Designing a nanobody against ribosomal protein uL29

A glutamate on a helix near the start of the target, large ribosomal subunit protein uL29 from Katanobacteria, lies among several side chains of the starting nanobody's CDR3 loop. CDR2 meets the target farther along its chain.

Target: MAKQKERLAELREKTADELQIQVAETTKDFLKRSVDRHFSDSVKSHVLRDMRKDRARMLTIRSEKLKDNN

Starting binder: QVQLQESGGGLVMTGGSLRLSCAVSGRTVEELSIAWFRQAPGKEREFVSGMLGYLDTTYSADSVKDRFTISRDKTKNTVYLQMNSLKPEDTAVYYCAADPEIPLFVSRRESQYDYWGQGTQVTVSS

Here is the predicted structure of the unmutated complex.
Amino acid sequence: MAKQKERLAELREKTADELQIQVAETTKDFLKRSVDRHFSDSVKSHVLRDMRKDRARMLTIRSEKLKDNN
Amino acid sequence: QVQLQESGGGLVMTGGSLRLSCAVSGRTVEELSIAWFRQAPGKEREFVSGMLGYLDTTYSADSVKDRFTISRDKTKNTVYLQMNSLKPEDTAVYYCAADPEIPLFVSRRESQYDYWGQGTQVTVSS
Repeated sequence: MAKQKERLAELREKTADELQIQVAETTKDFLKRSVDRHFSDSVKSHVLRDMRKDRARMLTIRSEKLKDNN
Repeated sequence: QVQLQESGGGLVMTGGSLRLSCAVSGRTVEELSIAWFRQAPGKEREFVSGMLGYLDTTYSADSVKDRFTISRDKTKNTVYLQMNSLKPEDTAVYYCAADPEIPLFVSRRESQYDYWGQGTQVTVSS
């Protein structure tokens, strides 16, 4: 709980451009893990779920930053 | 349960190179987010470089990103920090740290890392 709040705070410190780069990296990582899950015990379903949530959070924070860009 | 042991520190001349090792036990390096931090005398511990365990994606602090390279050897379950073009300002105790909850980005905050090594001293002389 506290660790997740700090993680969200760290995401909010990133610029919109940094968040876009991170979303792209997370998307690539997610796709690779999704394919590999059929062949590897090291890819767990909760990791894929958490990645989806974190990507959504990054996009939301980025959108907020673009609105504040006066 | 994760255990981390740093090694490879020492005394080196300005402009020299050094490779630090972080031996990992209890979990595989692919299951962890691993980062190097350092603490110079009289300063707070700061992020140096880190990597995600699944992809070989790495991130480094701006002050070191053209000089330091983080890597790993899955066979030895070990993470490395190759430090080139060393400067006196790089003098510090270097720590490796691990987060077993694999984050989707390399955190620069020490509070996000649950496991820590004992540290290895790097001293860069003029």

Every structure and outcome here is computed, and none is measured. Numbering runs sequentially along each chain, without an antibody scheme. Each design is made from and compared with the working design, the best so far.

1. Is the predicted effect of T57D on affinity positive, negative, or null? Negative. The binder's T57 only grazes target E25, and with aspartate the model finds no reliable placement. Repulsion from E25 is a possible contributor. The starting binder remains the working design.

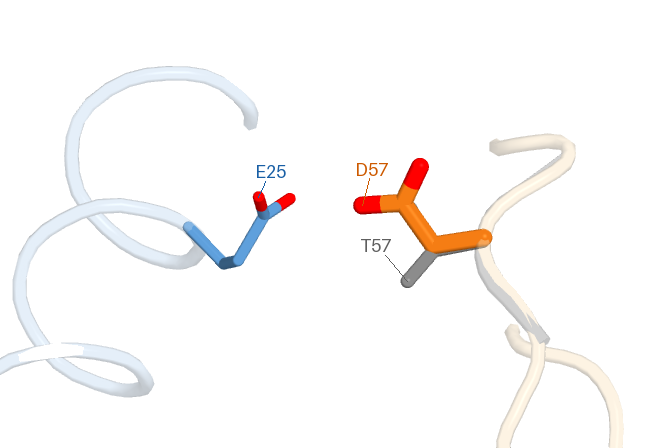
T57D near target E25, with the variant laid onto the earlier pose, the old side chain gray, the new one orange and the target blue. Throughout, dashed lines are the polar contacts of just the one model drawn; only those that persist from model to model count as bonds in the text.

2. If you tried Y54Q+L55V+F105H, what modelled outcome would you anticipate? A decline. Binder Y54 and L55 rest against the target's D29 to D36 stretch, while F105 lies among target R7, E10, L11, K14 and Q22. Smaller or more polar side chains may weaken this packing, but the variant's pose is too uncertain to tell. None is kept.

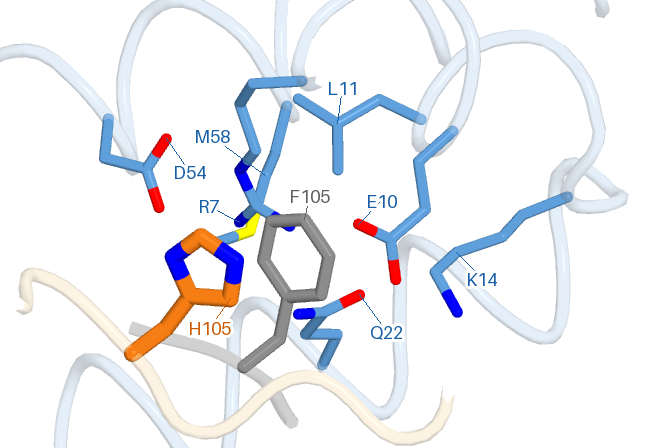
F105H with target R7, E10, L11, K14 and Q22.

3. In the model, does R108Y+R109K+S111D tighten or loosen the complex? It loosens it. Originally, the binder's R108 backbone bonds to target E10, R109 forms a salt bridge with target E13, and S111 hydrogen-bonds to target E6. No dependable pose emerges afterward. Aspartate may suit this acidic face poorly, though it is not tested alone. All are dropped.

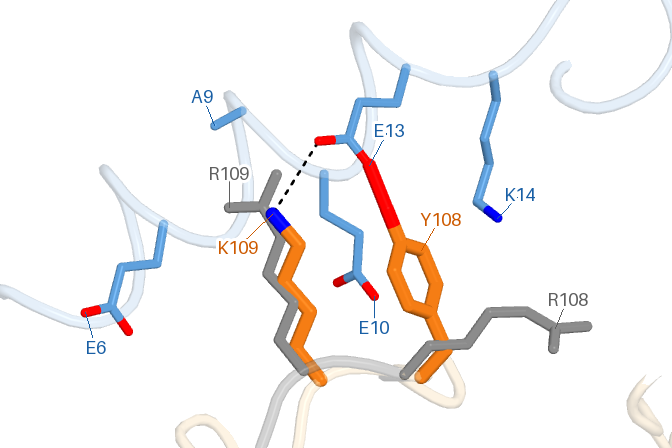
R108Y and R109K with target E6, E10, E13 and K14.

4. Does L55P+F105Y+S111D raise, lower, or preserve predicted binding? It lowers it, again without a trustworthy pose. Proline constrains the backbone where binder L55 meets target D29 and K32, tyrosine adds a hydroxyl to a ring packed against target L11, and aspartate again replaces a partner of target E6. Any could be responsible, and the working design stays.

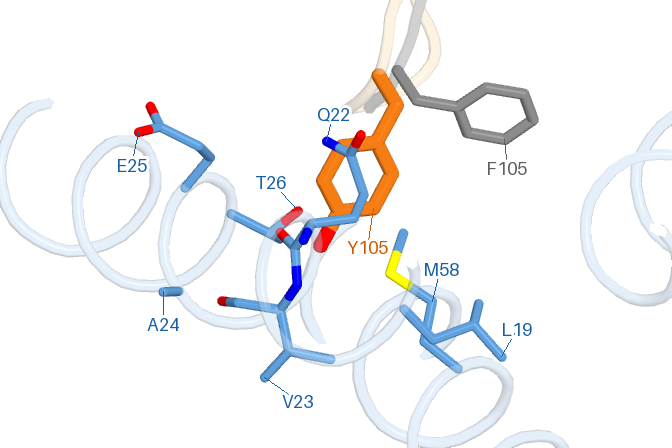
F105Y with target L19, Q22, T26 and M58, the variant laid onto the earlier pose.

5. Would one expect D56T+I102V to bind less well than the working design? No, much better binding is predicted. Neither original residue holds a steady contact. Now binder T56 hydrogen-bonds to target D29, while V102 brushes target M51. Binder E30 also gains a salt bridge to target R33, L55 reaches target F30, and T57 meets target T26. Replacing an acid with a hydroxyl near D29 plausibly lets CDR2 settle, although valine's share is unknown. Both substitutions carry forward.

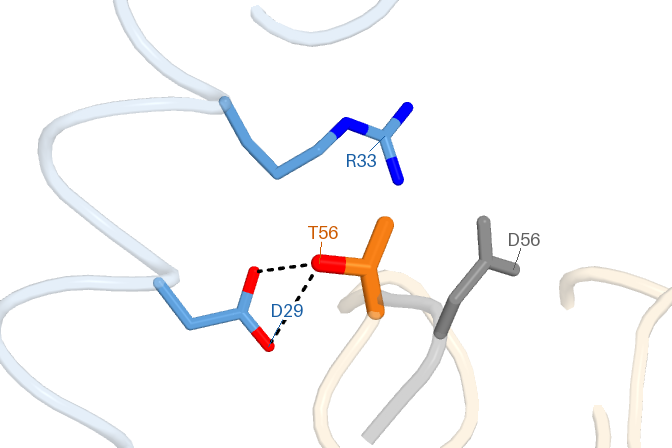
D56T with target D29 and R33.

6. Tighter or looser predicted binding after L55F+T57N? Looser. Phenylalanine keeps the leucine's contacts with target D29, F30 and M51 but loses R33 and F39. Asparagine still touches target T26 but gives up the threonine's hydrogen bonding to D29. Either loss could matter, and neither substitution is kept.

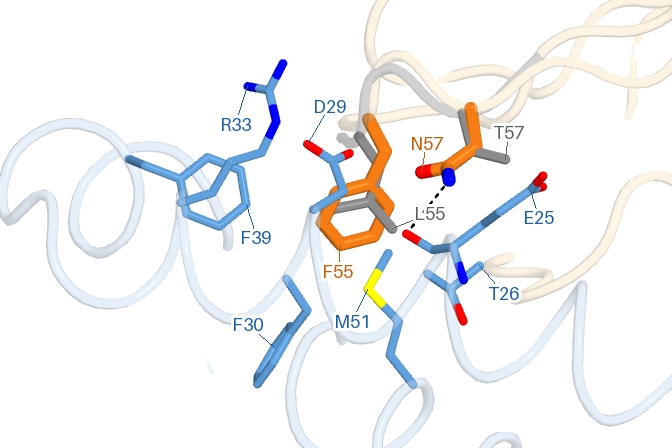
L55F and T57N with target T26, D29, F30, R33, F39 and M51.

7. Is the computed effect of P103K on affinity positive, negative, or null? Strongly positive. Lysine lies against target R7, as proline did, and brings its charge near the similarly charged target K3. Binder F105 gains target M58 but leaves E10, and binder D99 loses its salt bridge to R7. These contacts do not explain the gain; removing proline may let the loop adjust. K103 joins the working design.

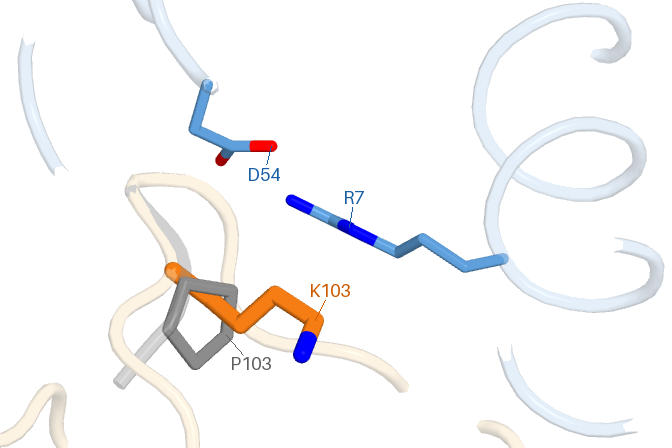
P103K with target R7 and D54.

8. What would you anticipate for modelled binding with F105L+R108T+S111Y? An improvement. Leucine retains the phenylalanine's packing with target L11, K14, Q22 and M58 and adds a backbone hydrogen bond to target R7. Threonine preserves the backbone bond to target E10. Tyrosine trades serine's hydrogen bond to target E6 for packing against A2, K3 and E6. This design cannot apportion the credit, and all three carry forward.

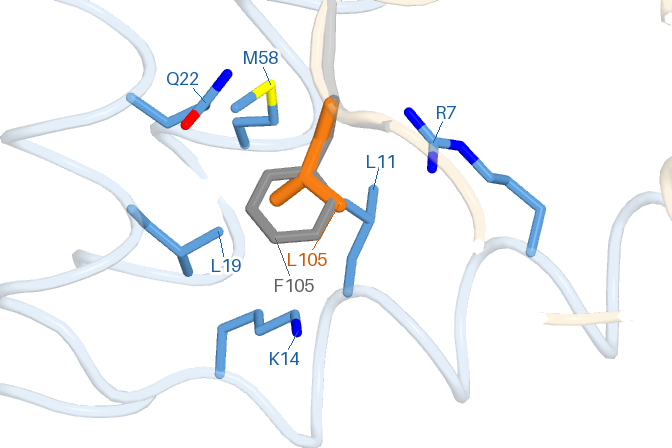
F105L with target R7, L11, K14, L19, Q22 and M58.

9. Does V102Q tighten or loosen the modelled complex? It loosens it greatly. Valine sits against target D50 and M51; glutamine keeps M51, reaches V47 and bonds to D50 through its backbone. However, binder E101 now approaches the like-charged D50, L104 loses its bond to target Q22, and L105 leaves target L11. The longer side chain seems to displace the loop, and V102 stays.

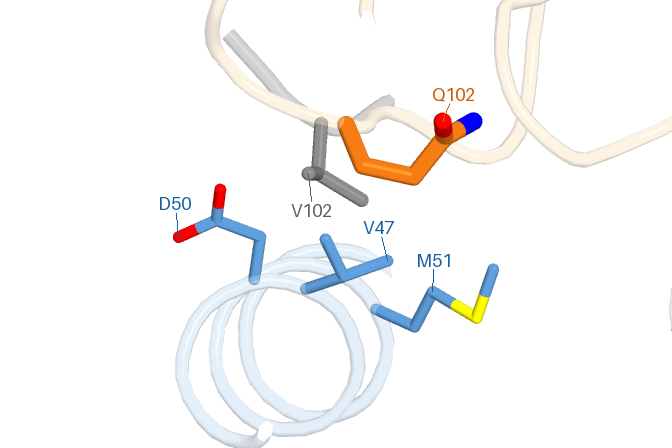
V102Q with target V47, D50 and M51.

10. Is T56A predicted to raise, lower, or preserve binding? To lower it sharply. Alanine has no hydroxyl, and this position's hydrogen bonding to target D29 disappears. So do the contacts of binder E30, L55 and T57 with target R33, F30 and T26, respectively, which arrived alongside T56. This suggests that the threonine anchors its whole neighborhood, and it is retained.

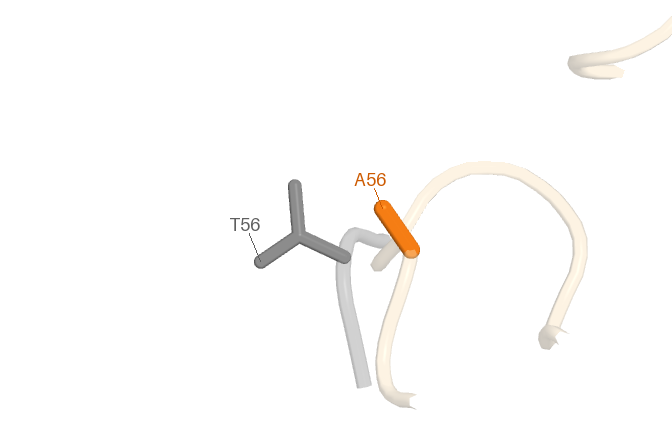
T56A, with the old binder laid onto the new pose and no target residue close enough to draw.

11. Would one expect the Y111S variant to bind less well? No, comparable binding is predicted. Serine gives up the tyrosine's packing on target A2, K3 and E6 and restores a hydrogen bond to E6. The gain in design 8 therefore probably comes from F105L, R108T or both. The working design keeps Y111.

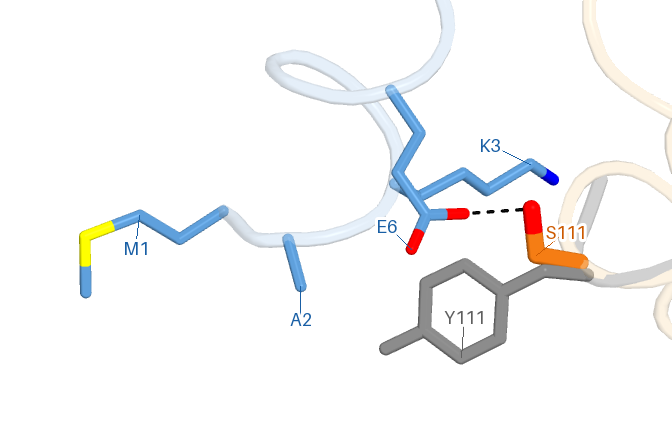
Y111S with target M1, A2, K3 and E6.

12. Is modelled binding tighter or looser after Y54I+T57K+V102F? Much looser. Isoleucine keeps the backbone bond to target R33 but lies against F39 and V43 instead of V47 and M51. Lysine pairs with target E25, abandoning T26 and D29. Phenylalanine reaches target V47, as glutamine did, and binder E101 again nears target D50. Binder E30 also loses target R33. The new contacts apparently fail to compensate, and nothing is kept.

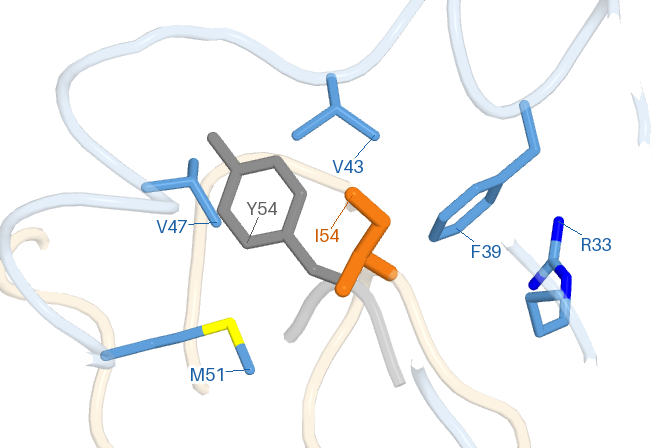
Y54I with target R33, F39, V43, V47 and M51.

13. Is the predicted effect of L52R+L104M+S107T positive, negative, or null? Negative. Arginine hydrogen-bonds to target T26, which binder L52 only skims. Methionine spreads to target V23 and M58 but loses the leucine's backbone bond to Q22, while threonine keeps serine's bond to target E10. Binder L55 and T57 lose T26, suggesting that the newcomers crowd them out, and E30 loses target R33. The working design is unchanged.

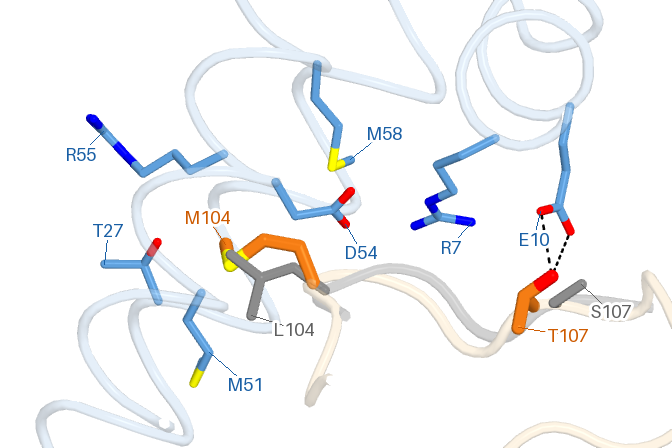
L104M and S107T with target R7, E10, M51, D54, R55 and M58.

14. If you tried E30Y+Y111N, what would you expect of modelled binding? A decline. Tyrosine at binder position 30 hydrogen-bonds to target R33 and rests on R33 and F39, but cannot form the glutamate's salt bridge. Asparagine touches only target E6, leaving A2 and K3. Since position 111 tolerates serine, the lost charge pair is the likelier cause, though unproven. Both are discarded.

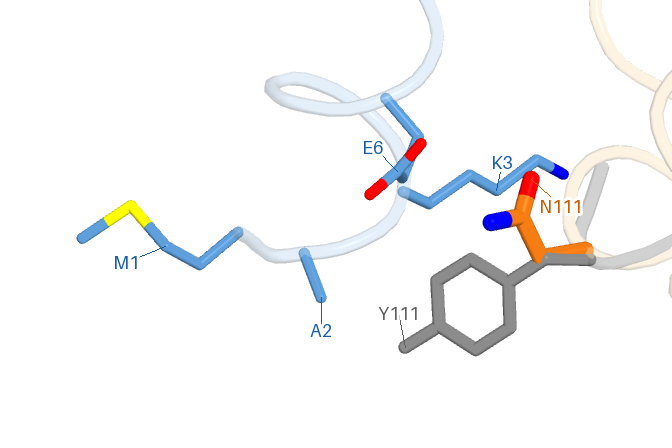
Y111N with target M1, A2, K3 and E6.

15. In the model, does T57R tighten or loosen the complex? It loosens it considerably. Arginine hydrogen-bonds to target Q22 and T26 and keeps the backbone bond to D29, but loses threonine's side-chain bond there. Binder L55 leaves T26, and L104 loses its bond to Q22. Every design replacing T57 fares worse, whatever the charge, suggesting that threonine's compact shape and hydroxyl matter. It stays.

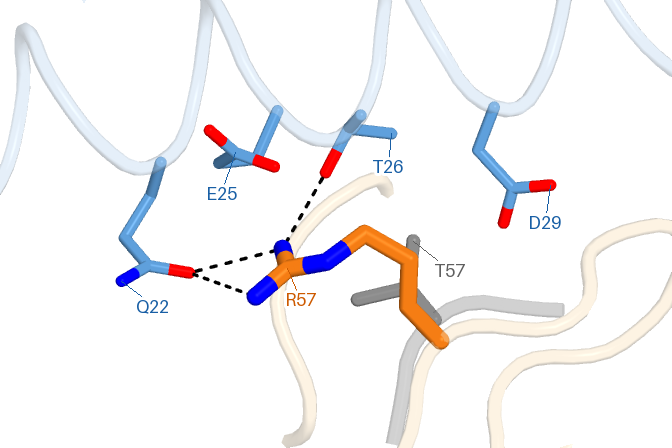
T57R with target Q22, E25, T26 and D29.

16. Does L105V+S107R raise, lower, or preserve computed binding? It lowers it markedly. The shorter valine keeps target L11, K14 and M58 but loses Q22 and the backbone bond to R7. Arginine replaces serine's hydrogen bond to target E10 with a salt bridge, yet sits near the positive target R7. Poorer filling and repulsion may both contribute, and neither substitution is adopted.

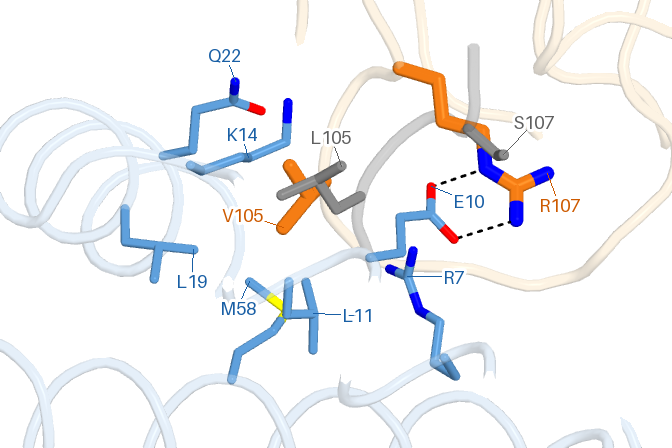
L105V and S107R with target R7, E10, L11, K14, Q22 and M58.

The best overall is design 8, carrying D56T+I102V+P103K+F105L+R108T+S111Y. It has a confidently modelled interface and is predicted to bind far better than the start.

Final binder: QVQLQESGGGLVMTGGSLRLSCAVSGRTVEELSIAWFRQAPGKEREFVSGMLGYLTTTYSADSVKDRFTISRDKTKNTVYLQMNSLKPEDTAVYYCAADPEVKLLVSTREYQYDYWGQGTQVTVSS

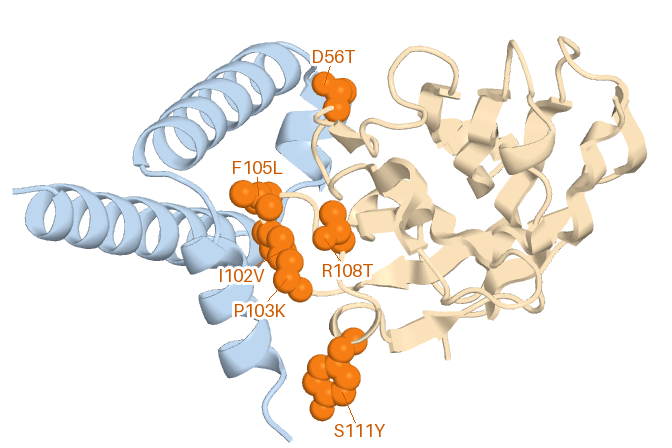
The final complex, with the target pale blue, the binder pale orange and side chains that differ from the start as orange spheres.

What does this target want from a binder? The predictions favor small hydroxyl side chains, T56 and T57, at target D29, and probably an acid, E30, opposite target R33. They favor hydrophobic packing from binder Y54, L55, V102 and L104 around target M51, with L105 against target L11 and M58. Lysine is preferred to proline at binder position 103.

Along the target's first helix, the favored design uses S107, the T108 backbone, R109 and Q112 to meet the acidic E6, E10 and E13, while binder D99 and D114 pair with target K3. Most of these are not tested singly. Binder position 111 accepts serine or tyrosine.

The predictions disfavor removing the hydroxyl at binder position 56, placing a charge at 57 or a long side chain at 102, and, less certainly, putting an acid at 111. Above all, they warn against larger side chains that gain contacts of their own while displacing those of their neighbors.